# Substitutions in a minibinder against a gamma-butyrobetaine hydroxylase-like domain

The target is a gamma-butyrobetaine hydroxylase-like N-terminal domain-containing protein from Pseudomonadota.

Target sequence: MSDRPWPTRLSFKRSDSVLDISFEGGDRYAIPFELLRVESPSAEVQGHAPDQKKLVSGKSGVQITAADPVGRYAVRLSFDDGHDSGIYSWDYLHELGENADALMQAYRDRLKASGLPH

Starting binder sequence: SREREAMRRIKREYFARMREVLRKMEAAVGDPEEFRRLRREFEEVLEEYQEEMAKVAAAAGKILVFMWESPDILPIIRRLERIERRFRRRQ

The two are predicted to dock like this:
């Protein structure tokens, strides 16, 4: 039995703008497309160090248009705003799923504090 | 392959079932209780479809990636959206 999370299904739901992801062992999460976009693991968003991470705004309506496996442990997600450089490991997707509500709330708080739009 | 053949068979069966539920939903836009029941039925059929497809993918050592924007399902999703808009306008 693997001690790493292994997904069994990724369902990209356009009408709800969520990734419905299921893992072996029964974990199942709904991850907003907005969260996936603003927490993209790409260098464009994350920078070189934790304090360089960008506060990406204006993505409340973003859609995911493609999902391409990269090796056995990750997927590249393509967004309709042209962003396609993020490679999301299964571990990272599990982390986002577990913490989705808290991460979305923290993000909304940061947008409000910065005067930036959703 | 046996996996691709099984997936094509599942798609034919479930897309036909989804289309039939949509036909009933379209006829039921003036009956809110029946419309909502059929909307739940559509969701159940769609969920079952994904479960069956995931079983075939797992048997092949793969993960099911389901995109609502894919060409084969998109017409069904678009039709659902149009029917839902008609229902909402009558409320």
């Amino acid at each position: 039995m693997s001690d790493r999370p292994w997904p069994t299904r990724l369902s990209f739901k356009r009408s709800d703008s969520v990734l419905d992801i299921s893992f072996e062992g029964g974990d199942r999460y709904a991850i907003p497309f907005e969260l996936l976009r603003v927490e993209s693991p790409s260098a464009e968003v994350q920078g070189h160090a934790p304090d360089q991470k960008k506060l990406v705004s204006g993505k409340s309506g973003v859609q995911i248009t493609a999902a391409d496996p990269v090796g056995r442990y990750a997927v590249r997600l393509s967004f309709d705003d042209g962003h396609d450089s993020g490679i999301y490991s299964w571990d990272y997707l599990h982390e986002l799923g577990e913490n989705a509500d808290a991460l979305m709330q923290a993000y909304r708080d940061r947008l409000k504090a910065s005067g930036l739009p959703h | 392959s046996r996996e691709r053949e099984a997936m094509r068979r599942i798609k034919r069966e479930y897309f036909a079932r989804m289309r039939e539920v949509l036909r009933k939903m379209e006829a039921a836009v003036g009956d809110p209780e029946e419309f909502r029941r059929l909307r739940r039925e559509f969701e159940e059929v769609l969920e079952e479809y994904q479960e069956e497809m995931a079983k075939v993918a797992a048997a092949a050592g793969k993960i099911l990636v389901f995109m609502w924007e894919s060409p084969d399902i998109l017409p069904i999703i678009r039709r659902l959206e149009r029917i839902e808009r008609r229902f909402r306008r009558r409320q």

All structures and effects on binding described here are computed predictions, not measurements.

## Ile63→Met

The first candidate puts methionine in place of binder Ile63, a loop residue resting against target Pro7, Thr8 and Trp90. It is expected to be a weaker binder than the start, which remains the running best. No reliable bound structure emerges, but this largely nonpolar patch may prefer a compact, branched side chain.

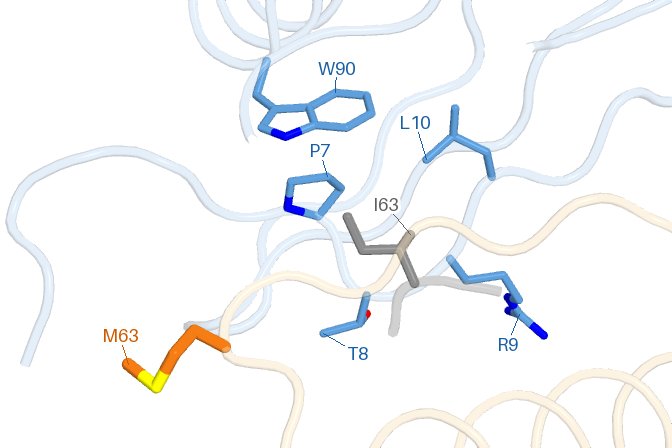
Ile63→Met overlaid on the earlier pose, with the old side chain gray, the new one orange, and target residues including Pro7, Thr8 and Trp90 blue. Dashes in these pictures mark polar contacts in a single prediction; the discussion ignores those that don't recur across predictions.

## Gln50→Tyr and Phe66→Gln

Gln50, in the binder's second helix, lies against target Arg9 and hydrogen-bonds to Ser11. Binder strand residue Phe66 covers that serine and pairs its backbone with target Leu10 and Phe12. With both replaced, a much weaker binder is expected. The complex is uncertain, so neither substitution can be singled out.

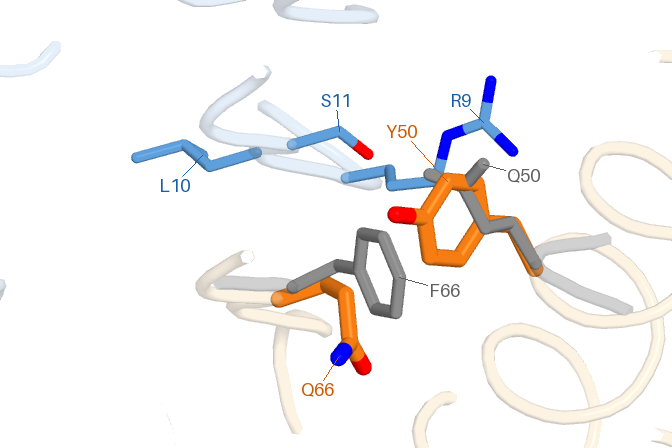
Gln50→Tyr and Phe66→Gln beside target Arg9, Leu10 and Ser11.

## Trp68→Asp

Binder loop residue Trp68 lies along target Phe12, Lys13, Arg14 and Ser15. The aspartate candidate is expected to be a stronger binder and becomes the running best. Asp68 hydrogen-bonds to the backbones of target Phe12 and Arg14, and its charge may suit this basic stretch. These gains apparently outweigh losses elsewhere, including a salt bridge to target Arg9 and a backbone bond to Thr8.

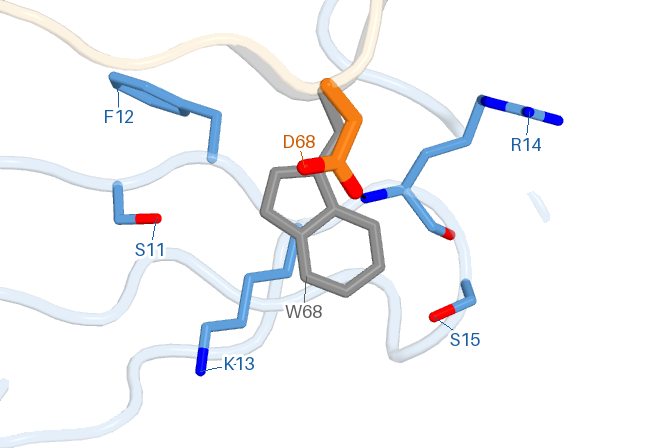
Trp68→Asp along target Ser11 through Ser15.

## Asp68→Tyr and Glu69→Ser

This candidate replaces binder Asp68, which touches target Phe12, Lys13 and Arg14, and its loop neighbour Glu69, which forms a salt bridge with that arginine. It is expected to be a stronger binder, and both substitutions enter the running best. Tyr68 keeps the backbone bond to target Phe12 and adds packing against it, while binder Ser69 only grazes the surface. The bonds to target Thr8 and Arg9 return, suggesting a better-seated strand.

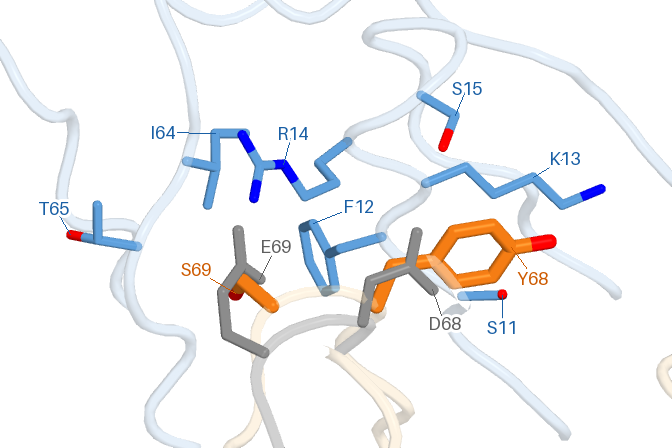
Asp68→Tyr and Glu69→Ser near target Phe12, Lys13, Arg14, Ile64 and Thr65.

## Gln50→Glu and Phe66→Asn

Binder Gln50 and Phe66, which both contact target Ser11, become an acid and a small amide. The result is expected to be a weaker binder than the running best. Both new residues hydrogen-bond to that serine, and Glu50 gains a salt bridge to target Arg9. Repulsion from nearby target Asp20, or loss of the aromatic ring, may outweigh these additions.

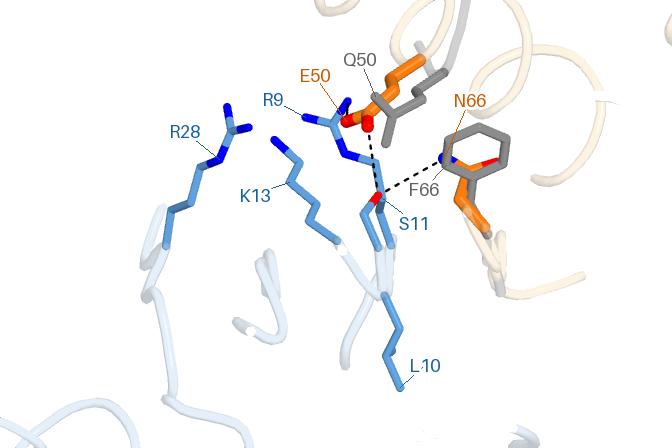
Gln50→Glu and Phe66→Asn with target Arg9, Ser11 and Arg28.

## Gln50→Met

Here binder Gln50 alone changes, trading the amide beside target Arg9 and Ser11 for a thioether. A much weaker binder is expected. Met50 still touches target Arg9 but makes no hydrogen bond to Ser11, and binder Tyr68 loses contact with target Arg14. The position probably needs a polar tip as well as length.

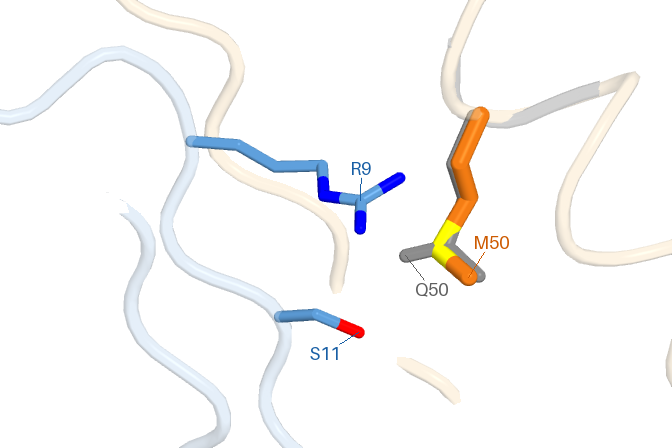
Gln50→Met next to target Arg9 and Ser11.

## Met67→Gly and Ser69→Asp

Binder strand residue Met67 nestles among target Phe12, Ile64, Thr65 and Ala66, whereas binder Ser69 makes only glancing contact. Replacing both is expected to give a much weaker binder. No dependable pose is found; glycine plausibly empties a hydrophobic site and loosens the strand, though the aspartate may contribute.

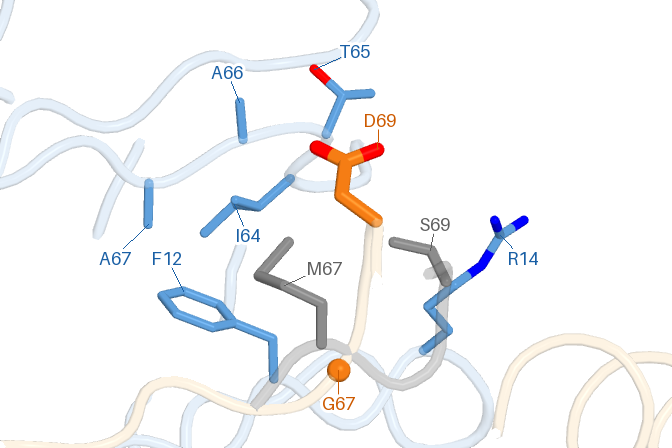
Met67→Gly and Ser69→Asp near target Phe12, Arg14, Ile64 and Thr65.

## Leu64→Tyr

Leu64, in the binder strand, pairs its backbone with target Thr8 and Leu10 and leans on Arg9. With tyrosine here, the candidate is expected to be a much weaker binder. Its placement on the target is unresolved, leaving no contacts to explain the decline.

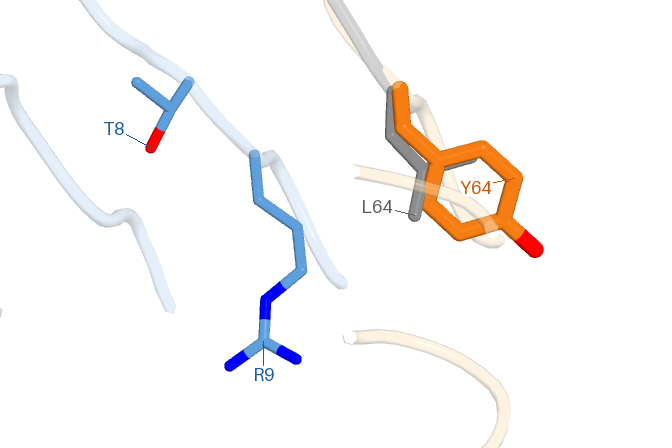
Leu64→Tyr beside target Thr8 and Arg9.

## Gln50→Arg and Tyr68→Arg

Arginines replace binder Gln50, which touches target Arg9 and Ser11, and binder Tyr68, which lies along target Phe12, Lys13 and Arg14. This pair is expected to make a much weaker binder. The pose changes, and neither arginine holds a consistent contact, probably because the basic target surface repels added positive charge.

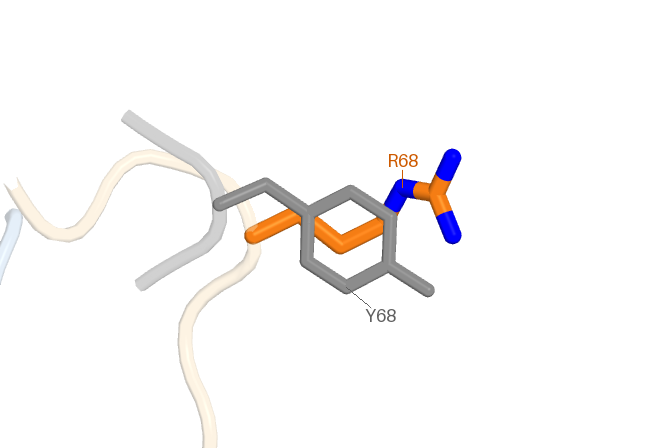
Tyr68→Arg with the old binder overlaid on the new pose and no target residue close enough to draw.

## Glu47→Tyr and Leu64→Ile

Glu47, in the binder's second helix, forms salt bridges with target Arg9 and Arg28, while binder Leu64 pairs with target Thr8 and Leu10. The candidate is expected to be a much weaker binder. Tyr47 touches both arginines without balancing their charge, and the new isoleucine loses the backbone bond to target Thr8. Either loss could be responsible.

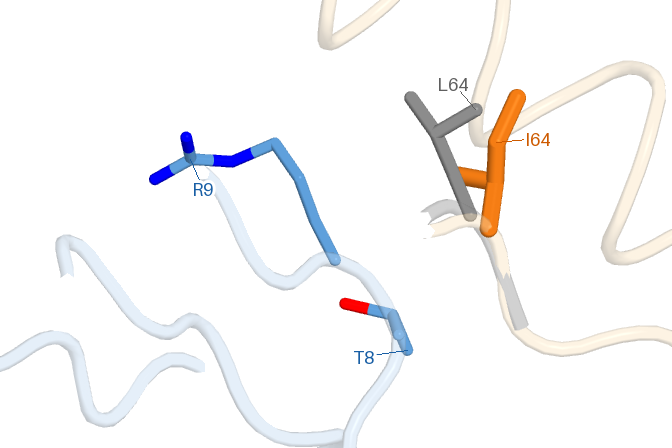
Leu64→Ile beside target Thr8 and Arg9.

## Val65→Leu and Leu74→Pro

Binder strand residue Val65 touches target Phe12, and Leu74, in the binder's third helix, touches target Arg14. A much weaker binder is expected when both change. The complex cannot be modelled with confidence; proline may disrupt the helix, or leucine may crowd the strand.

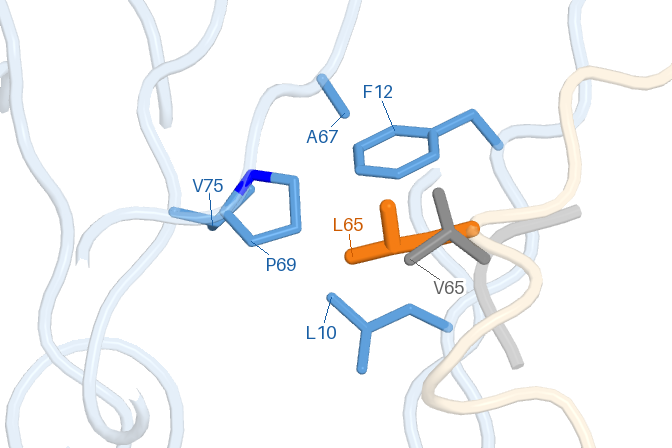
Val65→Leu among target Leu10, Phe12, Ala67, Pro69 and Val75.

## Ile63→Val and Tyr68→Trp

In the running best, Ile63 contacts target Trp6, Pro7, Thr8 and Trp90, and binder Tyr68 spans target Phe12 through Arg14. Shrinking the first and enlarging the second is expected to give a comparable binder, so neither change is kept. Val63 loses both target tryptophans, while binder Trp68 keeps the backbone bond to target Phe12 and adds a hydrogen bond to Ser11. The effects may cancel.

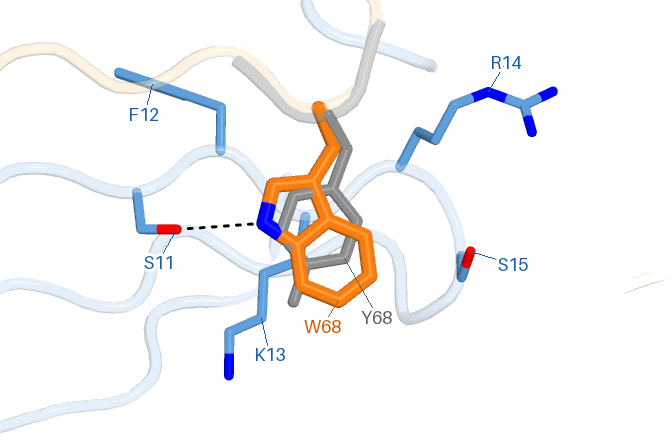
Tyr68→Trp along target Ser11 through Ser15.

## Ile63→Lys

Lysine replaces binder Ile63 against target Trp6, Pro7, Thr8 and Trp90. This candidate is expected to be a much weaker binder. No trustworthy pose results, but a charged side chain presumably fits poorly on a nonpolar patch near target Arg9 and Arg72.

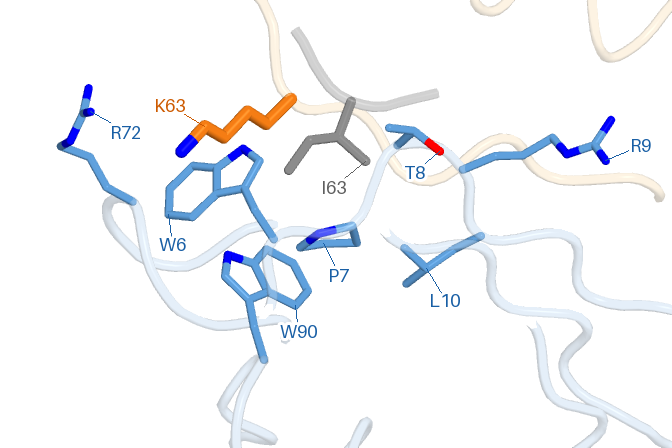
Ile63→Lys overlaid on the earlier pose, near target Trp6, Pro7, Arg9, Arg72 and Trp90.

## Ile77→Glu and Glu81→Lys

In the binder's third helix, Ile77 brushes target Ser15 and Glu81 hydrogen-bonds to it. Their replacement is expected to yield a weaker binder. Glu77 gains a salt bridge to target Arg14, but binder Lys81 puts a positive charge beside that arginine, perhaps offsetting the gain. Binder Glu47 also trades target Arg9 for Lys13.

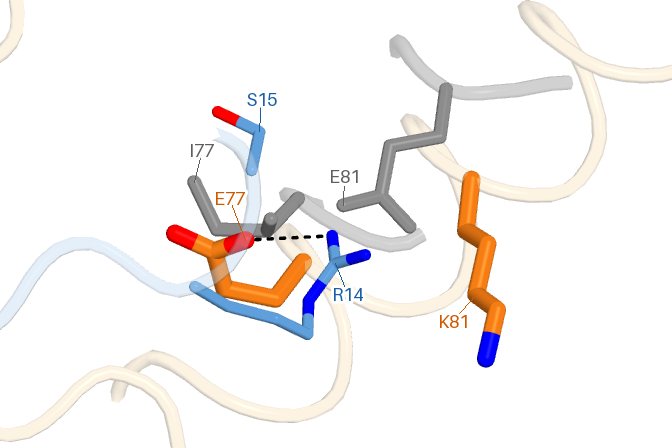
Ile77→Glu and Glu81→Lys near target Arg14 and Ser15.

## Ile63→Thr and Phe66→Ala

Binder Ile63 sits on the patch around target Pro7 and Trp90, and binder Phe66 covers target Ser11. With both made smaller, the candidate is expected to be a much weaker binder. Its bound arrangement is uncertain, though reduced hydrophobic contact is a plausible cause.

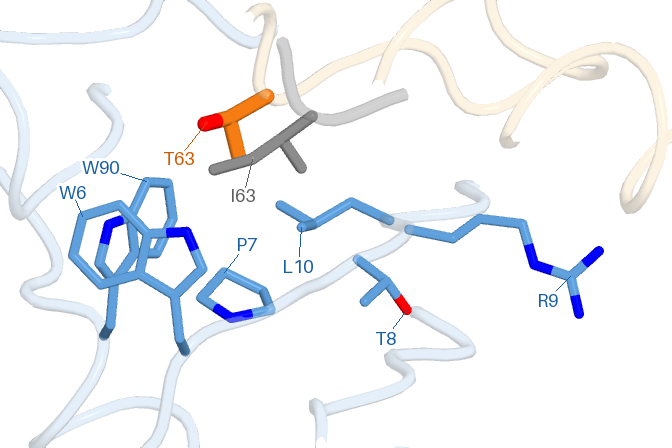
Ile63→Thr overlaid on the earlier pose, near target Trp6, Pro7, Thr8 and Trp90.

## Gln50→Trp and Leu74→Trp

Tryptophans replace binder Gln50, the partner of target Arg9 and Ser11, and binder Leu74, which rests on target Arg14. The expectation is a much weaker binder. No clear pose emerges; the bulky rings may clash, or the loss of the glutamine's hydrogen bond may dominate.

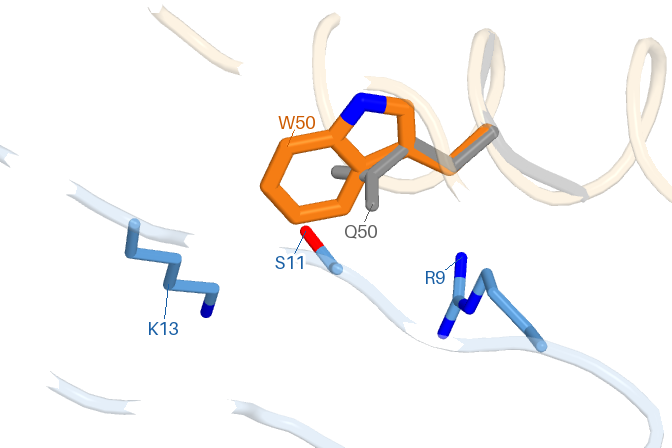
Gln50→Trp overlaid on the earlier pose, beside target Arg9, Ser11 and Lys13.

## Met67→Pro

Proline replaces binder Met67, which fits against target Phe12 and Ile64 through Ala66. It is expected to produce a much weaker binder, and the complex is not reliably placed. Like glycine, proline lacks methionine's reach and is poorly suited to a strand, so both packing and backbone pairing probably suffer.

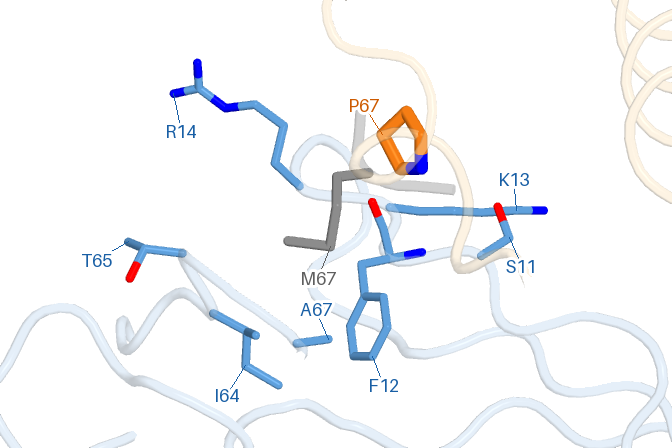
Met67→Pro overlaid on the earlier pose, near target Phe12, Ile64 and Thr65.

## Leu64→Tyr and Tyr68→Trp

Binder Leu64 contacts target Thr8 through Leu10, and binder Tyr68 contacts target Phe12 through Arg14. With both enlarged, the candidate is expected to be a much stronger binder and becomes the running best. Tyr64 preserves the leucine's contacts. Binder Trp68 stays on target Phe12 and Arg14 and adds a hydrogen bond to the backbone of target Ile64, while binder Ser69 bonds to the backbone of target Thr65.

Tyr64 alone is strongly unfavorable, and Trp68 alongside Val63 is neutral, so the benefit appears to depend on context. Together they may position the binder loop to grip a second target segment, although the contacts do not reveal the tyrosine's part.

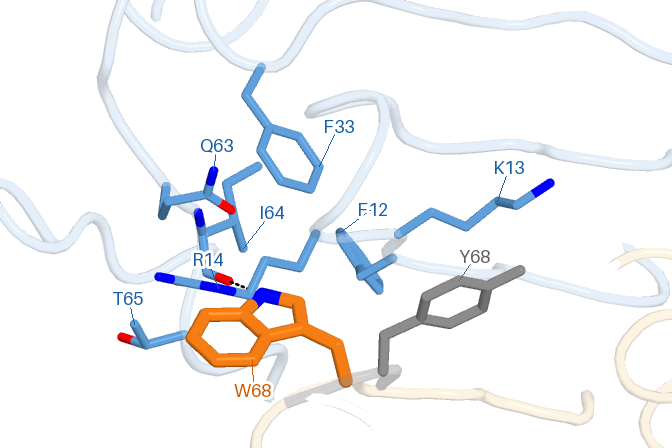
Tyr68→Trp among target Phe12, Arg14, Phe33, Ile64 and Thr65.

## Phe66→Gly and Trp68→Asp

Binder Phe66 covers target Ser11, and binder Trp68 links target Phe12 and Arg14 with Ile64. Removing both rings is expected to give a much weaker binder, leaving the running best unchanged. Backbone pairing survives, but the packing over target Ser11 and the bonds to target Ile64 and Thr65 disappear. Since Asp68 is favorable in the starting design, the cost may come from glycine or from displacing a now better-placed tryptophan.

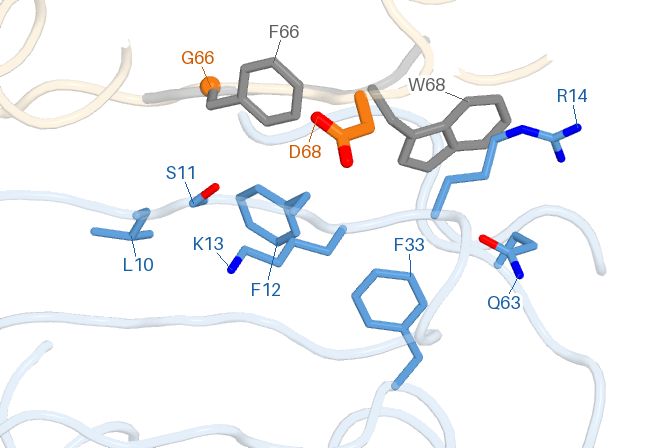
Phe66→Gly and Trp68→Asp near target Leu10, Ser11, Phe12 and Arg14.

## The resulting design and the target's preferences

The best design overall is the Leu64→Tyr and Tyr68→Trp candidate, which is expected to be a much stronger binder than the start. Because position 68 returns to tryptophan, its net substitutions are Leu64→Tyr and Glu69→Ser.

Final binder sequence: SREREAMRRIKREYFARMREVLRKMEAAVGDPEEFRRLRREFEEVLEEYQEEMAKVAAAAGKIYVFMWSSPDILPIIRRLERIERRFRRRQ

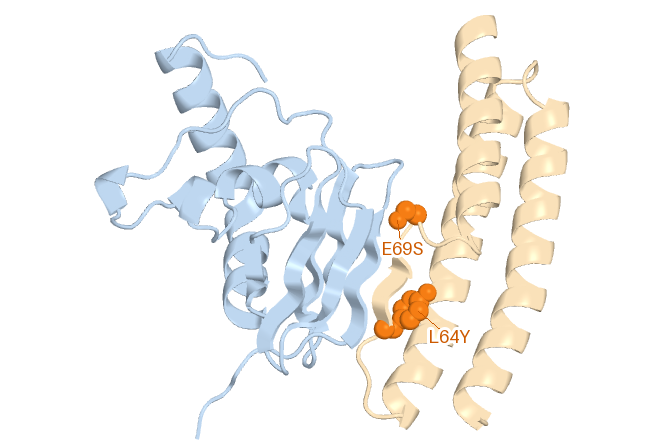
The final complex, with the target pale blue, the binder pale orange, and side chains that differ from the start as orange spheres.

The predictions favor a binder strand whose backbone pairs with target Thr8, Leu10 and Phe12. Along and beside it, they favor a branched hydrophobic residue at binder position 63 against target Pro7 and Trp90, an aromatic ring at 66 over target Ser11, and binder Val65 and Met67 against target Phe12. Binder Tyr64 is favored only in combination with Trp68, which joins Ser69 in reaching the target backbone at Ile64 and Thr65.

Around the strand, the preferred model answers target Arg9, Lys13, Arg14 and Arg28 with binder glutamates at 43, 47 and 81, and keeps a neutral hydrogen-bonding amide at 50. The predictions disfavor added positive charge, glycine or proline in the strand, polar residues at 63 and loss of the ring at 66, although several of these lessons rest on paired substitutions.